# Reading a minibinder's interface with an SMI1/KNR4 family protein

The starting design is a 90-residue minibinder that lays two strands and a helix against an SMI1/KNR4 family protein from an unclassified Bacillus.

Target sequence: MKEDGLYNKENREKFNVIFPQDYKNCVMKYNGGHPVPNIFFFEDGGEGVFDCLLSYTNEYISITVTYDIITPYIPKGIIPFATDPFGNKICFDFRNDKHSPTIVFYDSDECDEQAIEYICSTFTNLIDSLHFSENE

Starting binder: MSNETYFVDVLIKKDQDFDDEKPVRYRIKATLIDEKGEILKIQKGSVIIYKKTAEISLLIFFKRFLSYFLKQLRSKGINNVIVNVTVEEN

In silico complex, binder last:
Amino acid sequence: MKEDGLYNKENREKFNVIFPQDYKNCVMKYNGGHPVPNIFFFEDGGEGVFDCLLSYTNEYISITVTYDIITPYIPKGIIPFATDPFGNKICFDFRNDKHSPTIVFYDSDECDEQAIEYICSTFTNLIDSLHFSENE
Amino acid sequence: MSNETYFVDVLIKKDQDFDDEKPVRYRIKATLIDEKGEILKIQKGSVIIYKKTAEISLLIFFKRFLSYFLKQLRSKGINNVIVNVTVEEN
């Protein structure tokens, strides 16, 4: 059972949250994975792109590395777990519940609450919503 | 008529350095300009990379960034594009 990679003691101590089980099941199988299809909708109908999961290890671009760089620009409780092709982040929002985060978008060109846009309620809902672009 | 030439000016800048041992952020801005010089779209982005692998990592990110940006342009009928890239020191 290879649960200790996502259940990394250093990540738990650093973030003081419980990453959701549906995410852990996915990332342990597809660390750094690029879903196909990979387009999601914001509530206003705008399209977003799920490019890759961030690494939960330090081999590549990791959650910890990403968080350390963006933390001055985001509210506390927002933890990145994926990126889009332009370097924006898809994040867990733990501010209301450390066990049941919602999914939000971090716009790297903005700061604080202006940078955060709600996407959906759970990691599973995000993954189930992914589709191809209609213009392709 | 739809074969008008467009220009994409790409600027790549490093964010502030404070430690050679830590990863750094590069920022990218792609500006779409028509033949009349009018700005039609700006796409911003950023990447976090280790200095030790910066050359390769930046190239990989830039190729993905540009590929996706141009794909979006093609979906809107913008196919004849000249790309100019500037990397700004400091």

The binder's Q43, F61, F65 and Y68 gather around target F86, whose backbone hydrogen-bonds to that of binder S46. Binder P23 and I48 rest on a target helix at I69, while binder R64 and K71 form salt bridges with target D51 and E136.

However plausible they look, all structures and binding effects here are computed, not measured. Each variant is compared with its parent, the best design so far. Edited positions always belong to the binder, and the residues they touch belong to the target.

## Variant 1

Q: The edits are R to A at position 64, which pairs with D51, and F to L at 69, which grazes F86. Is predicted binding better or worse?

A: Worse, and the parent stays. No reliable pose emerges. Alanine cannot form the salt bridge, a likely cost, though the leucine may contribute.

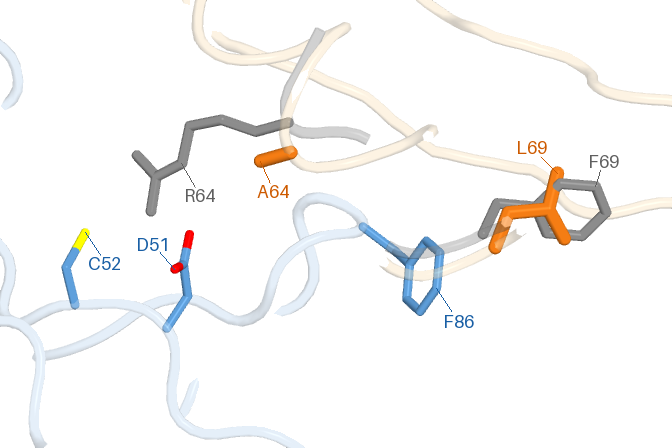
R to A at 64 and F to L at 69 near target D51, C52 and F86, with old side chains gray, new ones orange and target residues blue. Only one of the repeated predictions is pictured each time, with dashes for its possible hydrogen bonds; a bond that most other predictions lack is treated as absent in the text.

## Variant 2

Q: Q becomes E at position 43, which lies against F86, and Y becomes D at 68, which covers V49, P85 and F86. Does this improve or spoil predicted binding?

A: It spoils it badly, leaving no dependable pose. Both edits put negative charge against a nonpolar patch, where shedding water is probably costly.

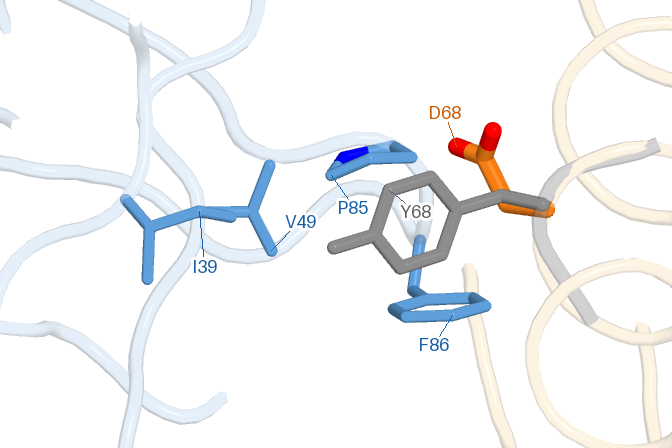
Y to D at 68, overlaid on the parent's pose, near target V49, P85 and F86.

## Variant 3

Q: The edits are R to F at position 27, K to R at 44, G to D at 45 and S to E at 75. The old residues respectively graze S108, touch D109, graze F86 and touch N135. How is predicted binding affected?

A: Very negatively, and the placement becomes uncertain. Aspartate may crowd the F86 loop where glycine fits, but any of the edits could be responsible.

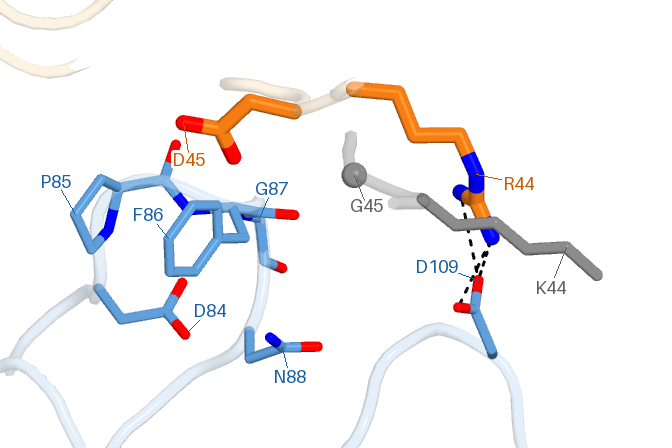
G to D at 45 and K to R at 44 near target F86, G87 and D109.

## Variant 4

Q: P becomes L at position 23, which rests on V65 and I69, and S becomes M at 57, which has no steady contact. Would this disrupt binding?

A: No, predicted binding is greatly enhanced, and this becomes the parent. L23 sits on I69 and M57 reaches Y60. Binder F18 also gains target Y73, and binder R25 hydrogen-bonds to the backbone of target S108. Methionine plausibly adds nonpolar coverage, while leucine may suit a strand better than proline.

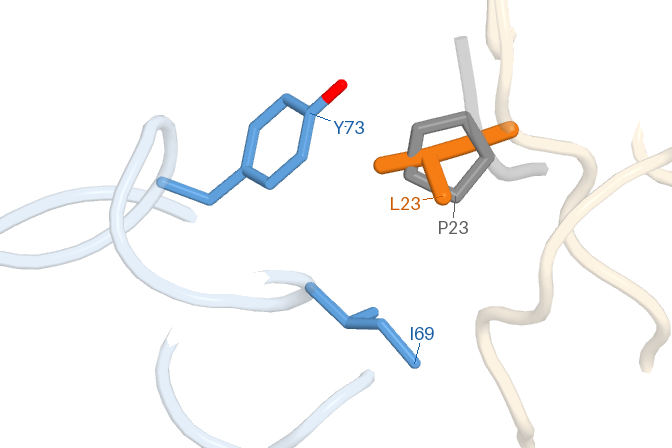
P to L at 23 near target I69 and Y73, with the old binder overlaid on the new pose.

## Variant 5

Q: S becomes L at position 46, which hydrogen-bonds to F86 and S108, and Y becomes Q at 50, which lies on I69. Does predicted binding rise?

A: No, it falls, and the pose shifts. L46 keeps the backbone bond to F86 but loses S108, and Q50 moves to Y60. Binder S75 touches target N135, but the recent F18 and R25 contacts vanish. Leucine may be too bulky here, and glutamine a poorer cover for I69.

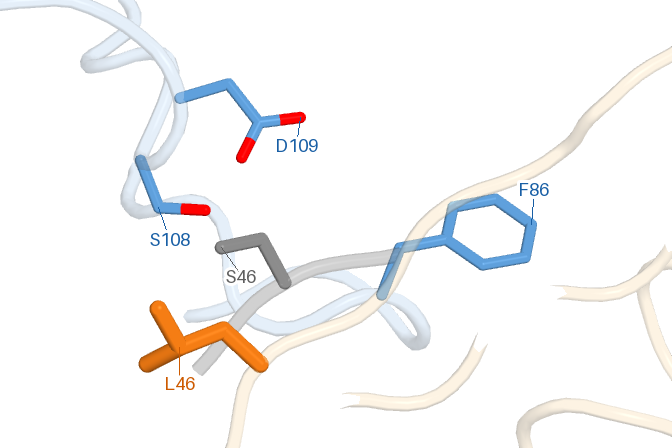
S to L at 46 near target F86, S108 and D109.

## Variant 6

Q: The edits are Q to M at position 43, against F86, and S to A at 75, now without a steady contact. Is predicted binding better or worse?

A: Better, so both edits carry forward. M43 stays on F86, A75 touches E136, and binder I56 gains target Y60. Methionine probably suits the aromatic ring better than a polar amide, and alanine may steady the binder's helix.

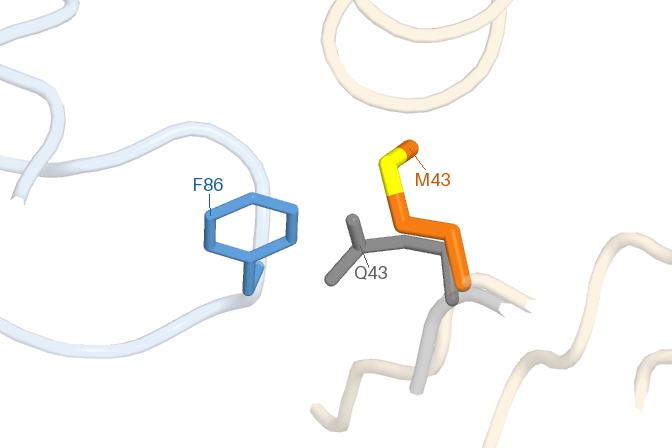
Q to M at 43 beside target F86.

## Variant 7

Q: The edits are L to Y at position 23, M to A at 57, Y to L at 68 and K to S at 71. The old residues touch, in order, I69, Y60, the patch around F86, and E136. Does this improve or spoil predicted binding?

A: It spoils it severely, with no trustworthy pose. Shrinking the side chains at 57, 68 and 71 probably gives up both packing and a salt bridge.

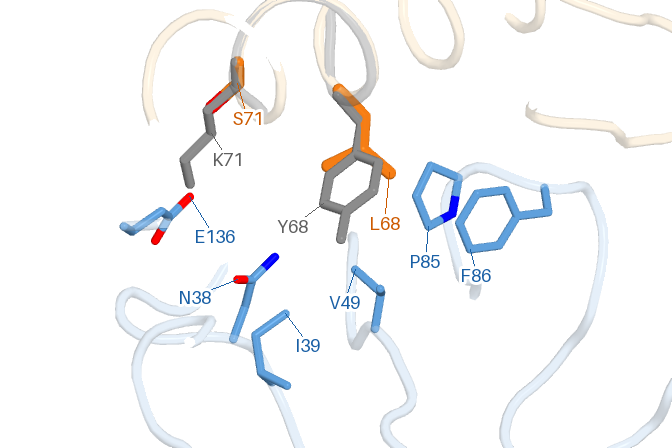
Y to L at 68 and K to S at 71, overlaid on the parent's pose, near target V49, F86 and E136.

## Variant 8

Q: M returns to Q at position 43, on F86, and Y becomes R at 50, on I69. How is predicted binding affected?

A: Negatively. Q43 still touches F86, while R50 lies on V65. Binder S46 gains a backbone bond to target S108, and binder M57 reaches target I61, yet these do not compensate. Both edits make nonpolar contacts more polar, a likely cost.

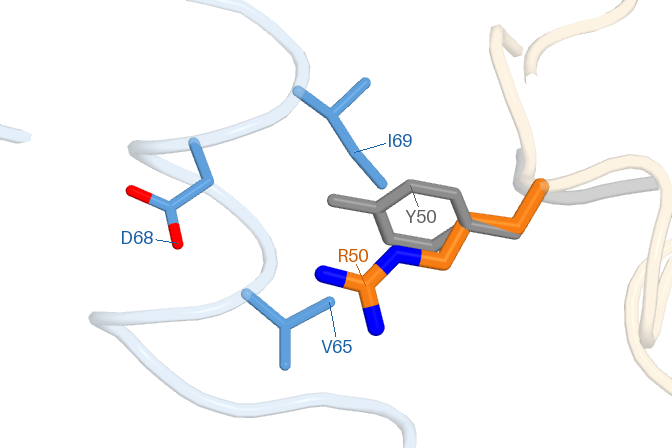
Y to R at 50 near target V65, D68 and I69.

## Variant 9

Q: The edits are M to A at position 43 (on F86), S to E at 46 (bonded to F86 and S108), I to V at 56 (on Y60) and F to R at 61 (on F86 and G87). Would they disrupt binding?

A: Yes, predicted binding is severely disrupted and the pose is unresolved. Target F86 probably loses nonpolar cover, and glutamate may be repelled by target D109.

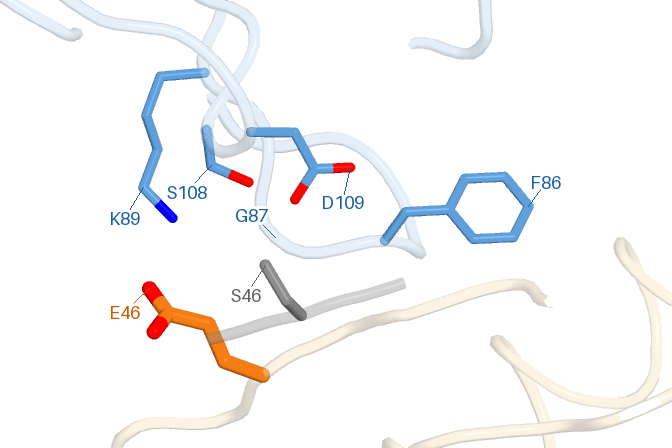
S to E at 46 near target F86, S108 and D109.

## Variant 10

Q: K becomes I at position 44 and G becomes Y at 45, both only brushing F86. Does predicted binding rise?

A: No, it falls sharply, without a credible pose. Such light contacts explain little, but tyrosine may not fit where glycine lies close to the target loop.

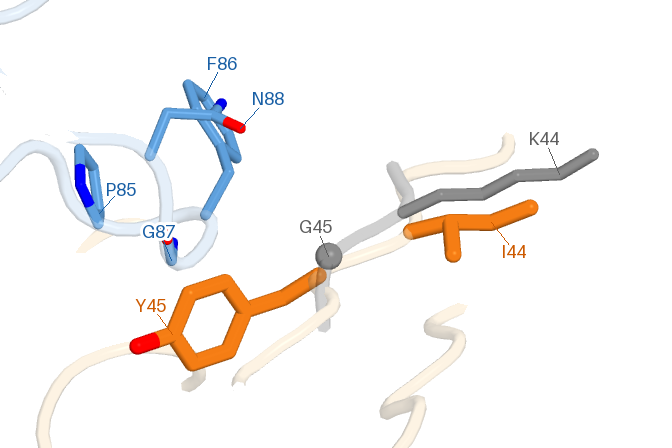
G to Y at 45 and K to I at 44, overlaid on the parent's pose, near target P85, F86 and G87.

## Variant 11

Q: The edits are K to L at position 41, T to D at 53, L to E at 59 and N to F at 79. Only T53 meets the target, grazing Y60. Is predicted binding better or worse?

A: Better, and all four edits enter the parent. D53 now packs against Y60, while the others still lack steady contacts. That closer fit may help, but the contacts cannot say what the other edits contribute.

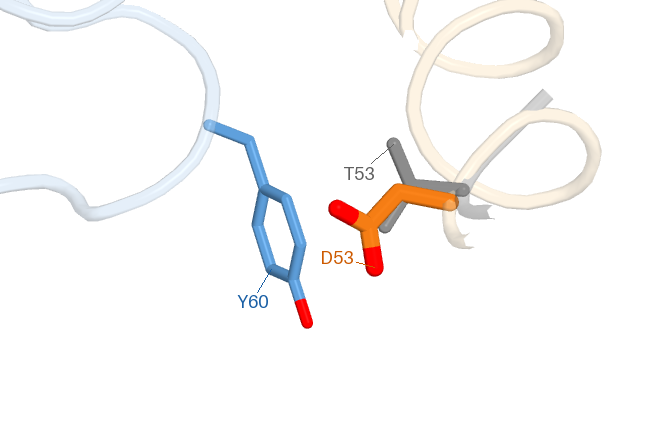
T to D at 53 beside target Y60.

## Variant 12

Q: R becomes D at position 27, now paired with D109, and F becomes L at 65, which rests on F86. Does this improve or spoil predicted binding?

A: It spoils it greatly, and no convincing pose remains. Reversing the charge likely turns attraction into repulsion, and leucine gives up ring-to-ring packing.

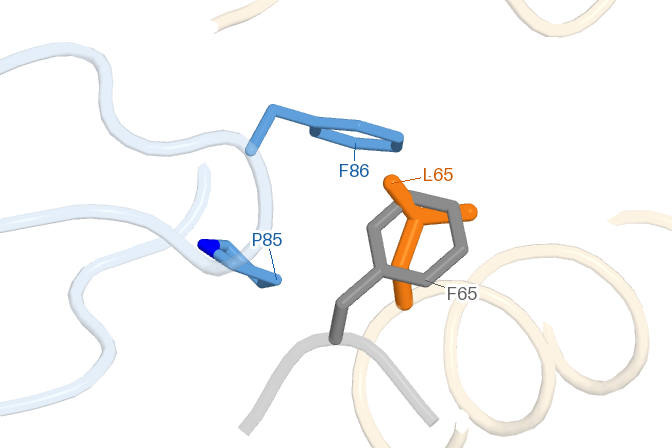
F to L at 65 near target P85 and F86.

## Variant 13

Q: R becomes Y at position 64, which packs and pairs with D51, and A becomes S at 75, which brushes N135 and E136. How is predicted binding affected?

A: Very negatively. Y64 settles on C52 and I61, S75 grazes E136, and binder K71 loses its bridge to target E136. The new packing apparently cannot replace the charge pairs.

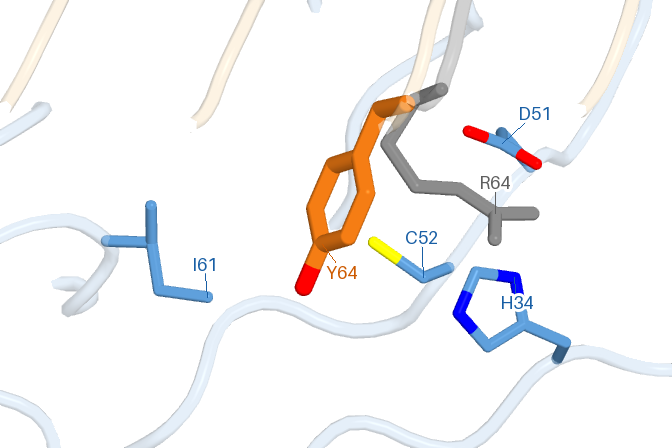
R to Y at 64 near target D51, C52 and I61.

## Variant 14

Q: The edits are F to L at position 61, on F86 and G87, and R to K at 64, paired with D51. Would they disrupt binding?

A: Yes, predicted binding drops steeply. K64 keeps the salt bridge but not the packing, and L61 leaves F86, merely grazing I61. Binder M57 gains target I61 as binder I60 loses it. Keeping the charge seems insufficient, whether the ring or arginine's shape matters more.

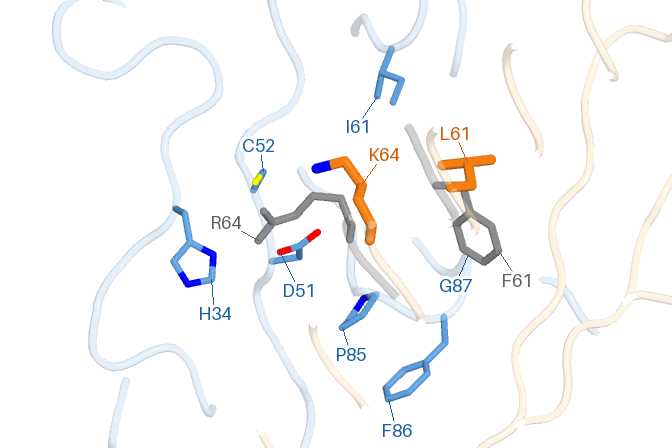
R to K at 64 and F to L at 61 near target D51, I61 and F86.

## Variant 15

Q: The edits are R to K at position 27 (paired with D109), I to M at 49 (grazing I69), Y to L at 50 (on V65 and I69) and M to I at 57 (on Y60). Does predicted binding rise?

A: No, it falls. K27 has no steady partner, M49 and L50 only skim I69, and I57 touches Y60 and I61. Binder I48 gains target Y73, but binder R25 loses its bridge to target D109, and binder F61 leaves target G87. The lost charge pairs and thinner helix coverage probably outweigh the gains.

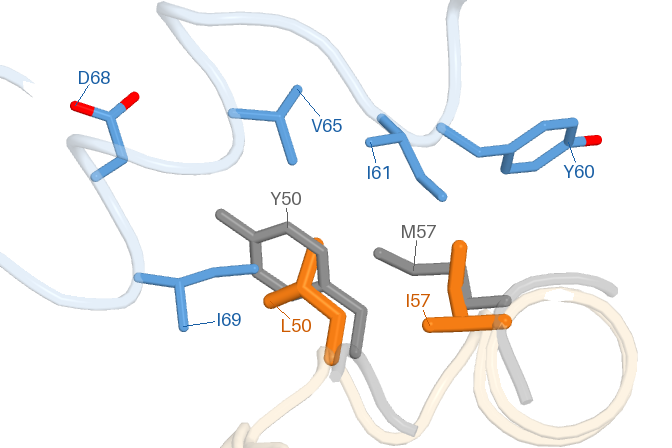
M to I at 57 and Y to L at 50 near target Y60, I61, V65 and I69.

## Variant 16

Q: The edits are K to V at position 44 (grazing F86), Y to W at 50 (on V65 and I69), R to Y at 64 (paired with D51) and Q to N at 72 (grazing N135 and E136). Is predicted binding better or worse?

A: Far worse, with no reliable placement. As in variant 13, tyrosine removes the positive partner of D51, making it a suspect.

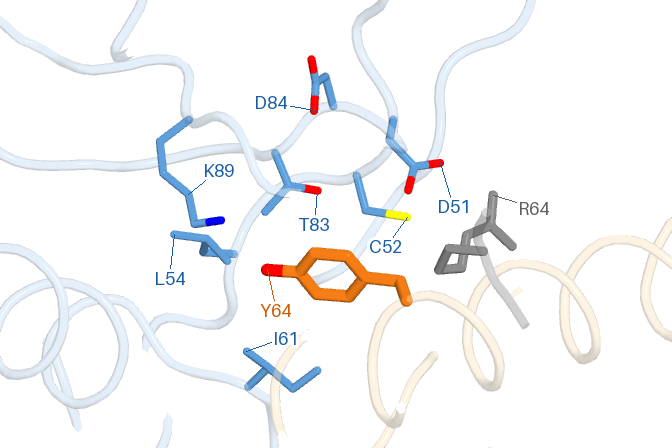
R to Y at 64 near target D51, C52 and I61.

## Variant 17

Q: The edits are F to Y at position 18 (on Y73), R to I at 25 (bonded to S108 and D109), F to E at 65 (on F86) and K to H at 71 (paired with E136). Does this improve or spoil predicted binding?

A: It spoils it heavily, leaving the pose in doubt. Salt bridges are probably forfeited, and glutamate brings charge against a nonpolar ring.

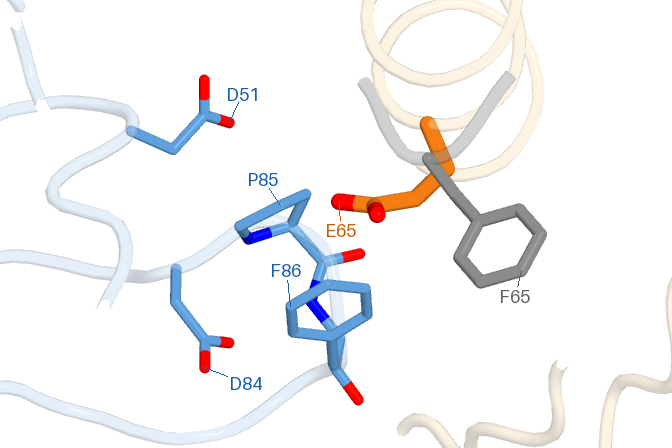
F to E at 65, overlaid on the parent's pose, near target D51, P85 and F86.

## Variant 18

Q: G becomes Y at position 45, which brushes F86, and S becomes Y at 46, which bonds to its backbone. How is predicted binding affected?

A: Very negatively, and no firm pose is found. The large rings may keep the backbones too far apart to hydrogen-bond.

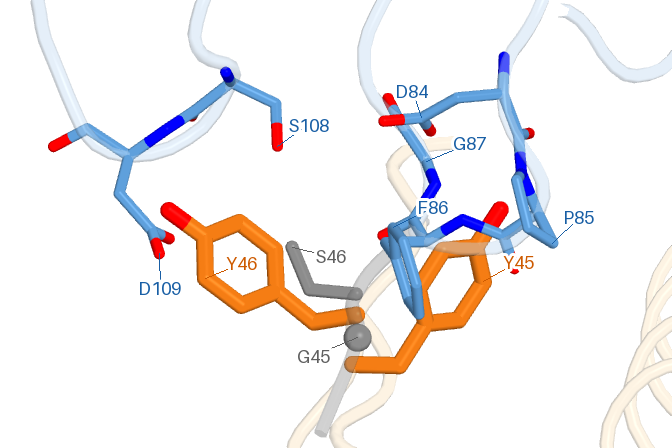
S to Y at 46 and G to Y at 45, overlaid on the parent's pose, near target F86, G87 and S108.

## Variant 19

Q: The edits are R to S at position 27 (paired with D109), I to H at 48 (on I69), and D to N at 53 and I to A at 56 (both on Y60). Would they disrupt binding?

A: Yes, predicted binding suffers greatly, and the pose is undetermined. A lost salt bridge and poorer nonpolar packing could both contribute.

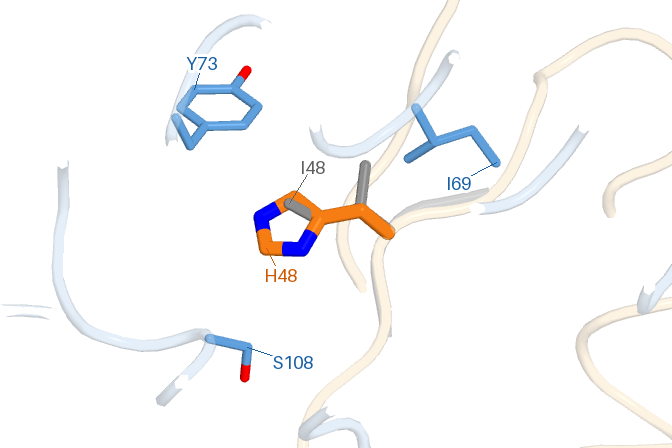
I to H at 48, overlaid on the parent's pose, near target I69, Y73 and S108.

## What the target wants

The best design is variant 11, which also carries the edits of variants 4 and 6. It has a confidently modelled interface and is predicted to bind far better than the start.

Final binder: MSNETYFVDVLIKKDQDFDDEKLVRYRIKATLIDEKGEILLIMKGSVIIYKKDAEIMLEIFFKRFLSYFLKQLRAKGIFNVIVNVTVEEN

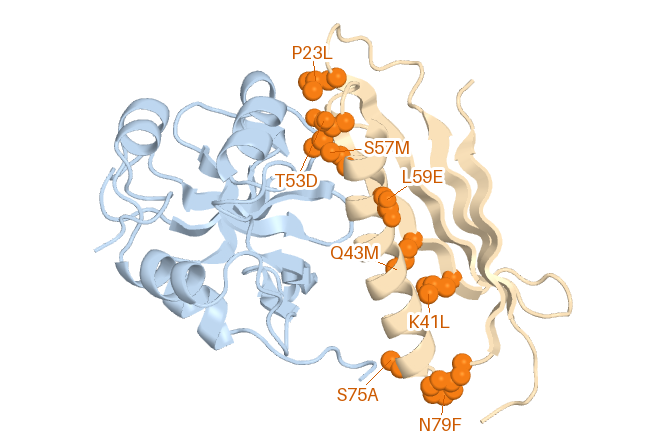
The final complex, with the target pale blue, the binder pale orange and side chains that differ from the start as orange spheres.

Because edits always come in groups, preferences at single positions are inferences. The predictions favor enclosing target F86 with binder M43 and the aromatic F61, F65 and Y68, while small G45 and S46 leave room for the backbone hydrogen bond. They favor nonpolar or aromatic cover on the target helix, with binder L23, I48 and Y50 on I69 and binder F18 on Y73. Nearby, binder D53, I56 and M57 pack against target Y60, and binder I60 against target I61.

The target's acidic residues appear to want long, positive partners: binder R64 for D51, R25 and R27 for D109, and K71 for E136. The predictions argue against removing those charges, swapping R27 or R64 for lysine, adding bulk at 45 or 46, and putting smaller or charged side chains in place of the rings around target F86.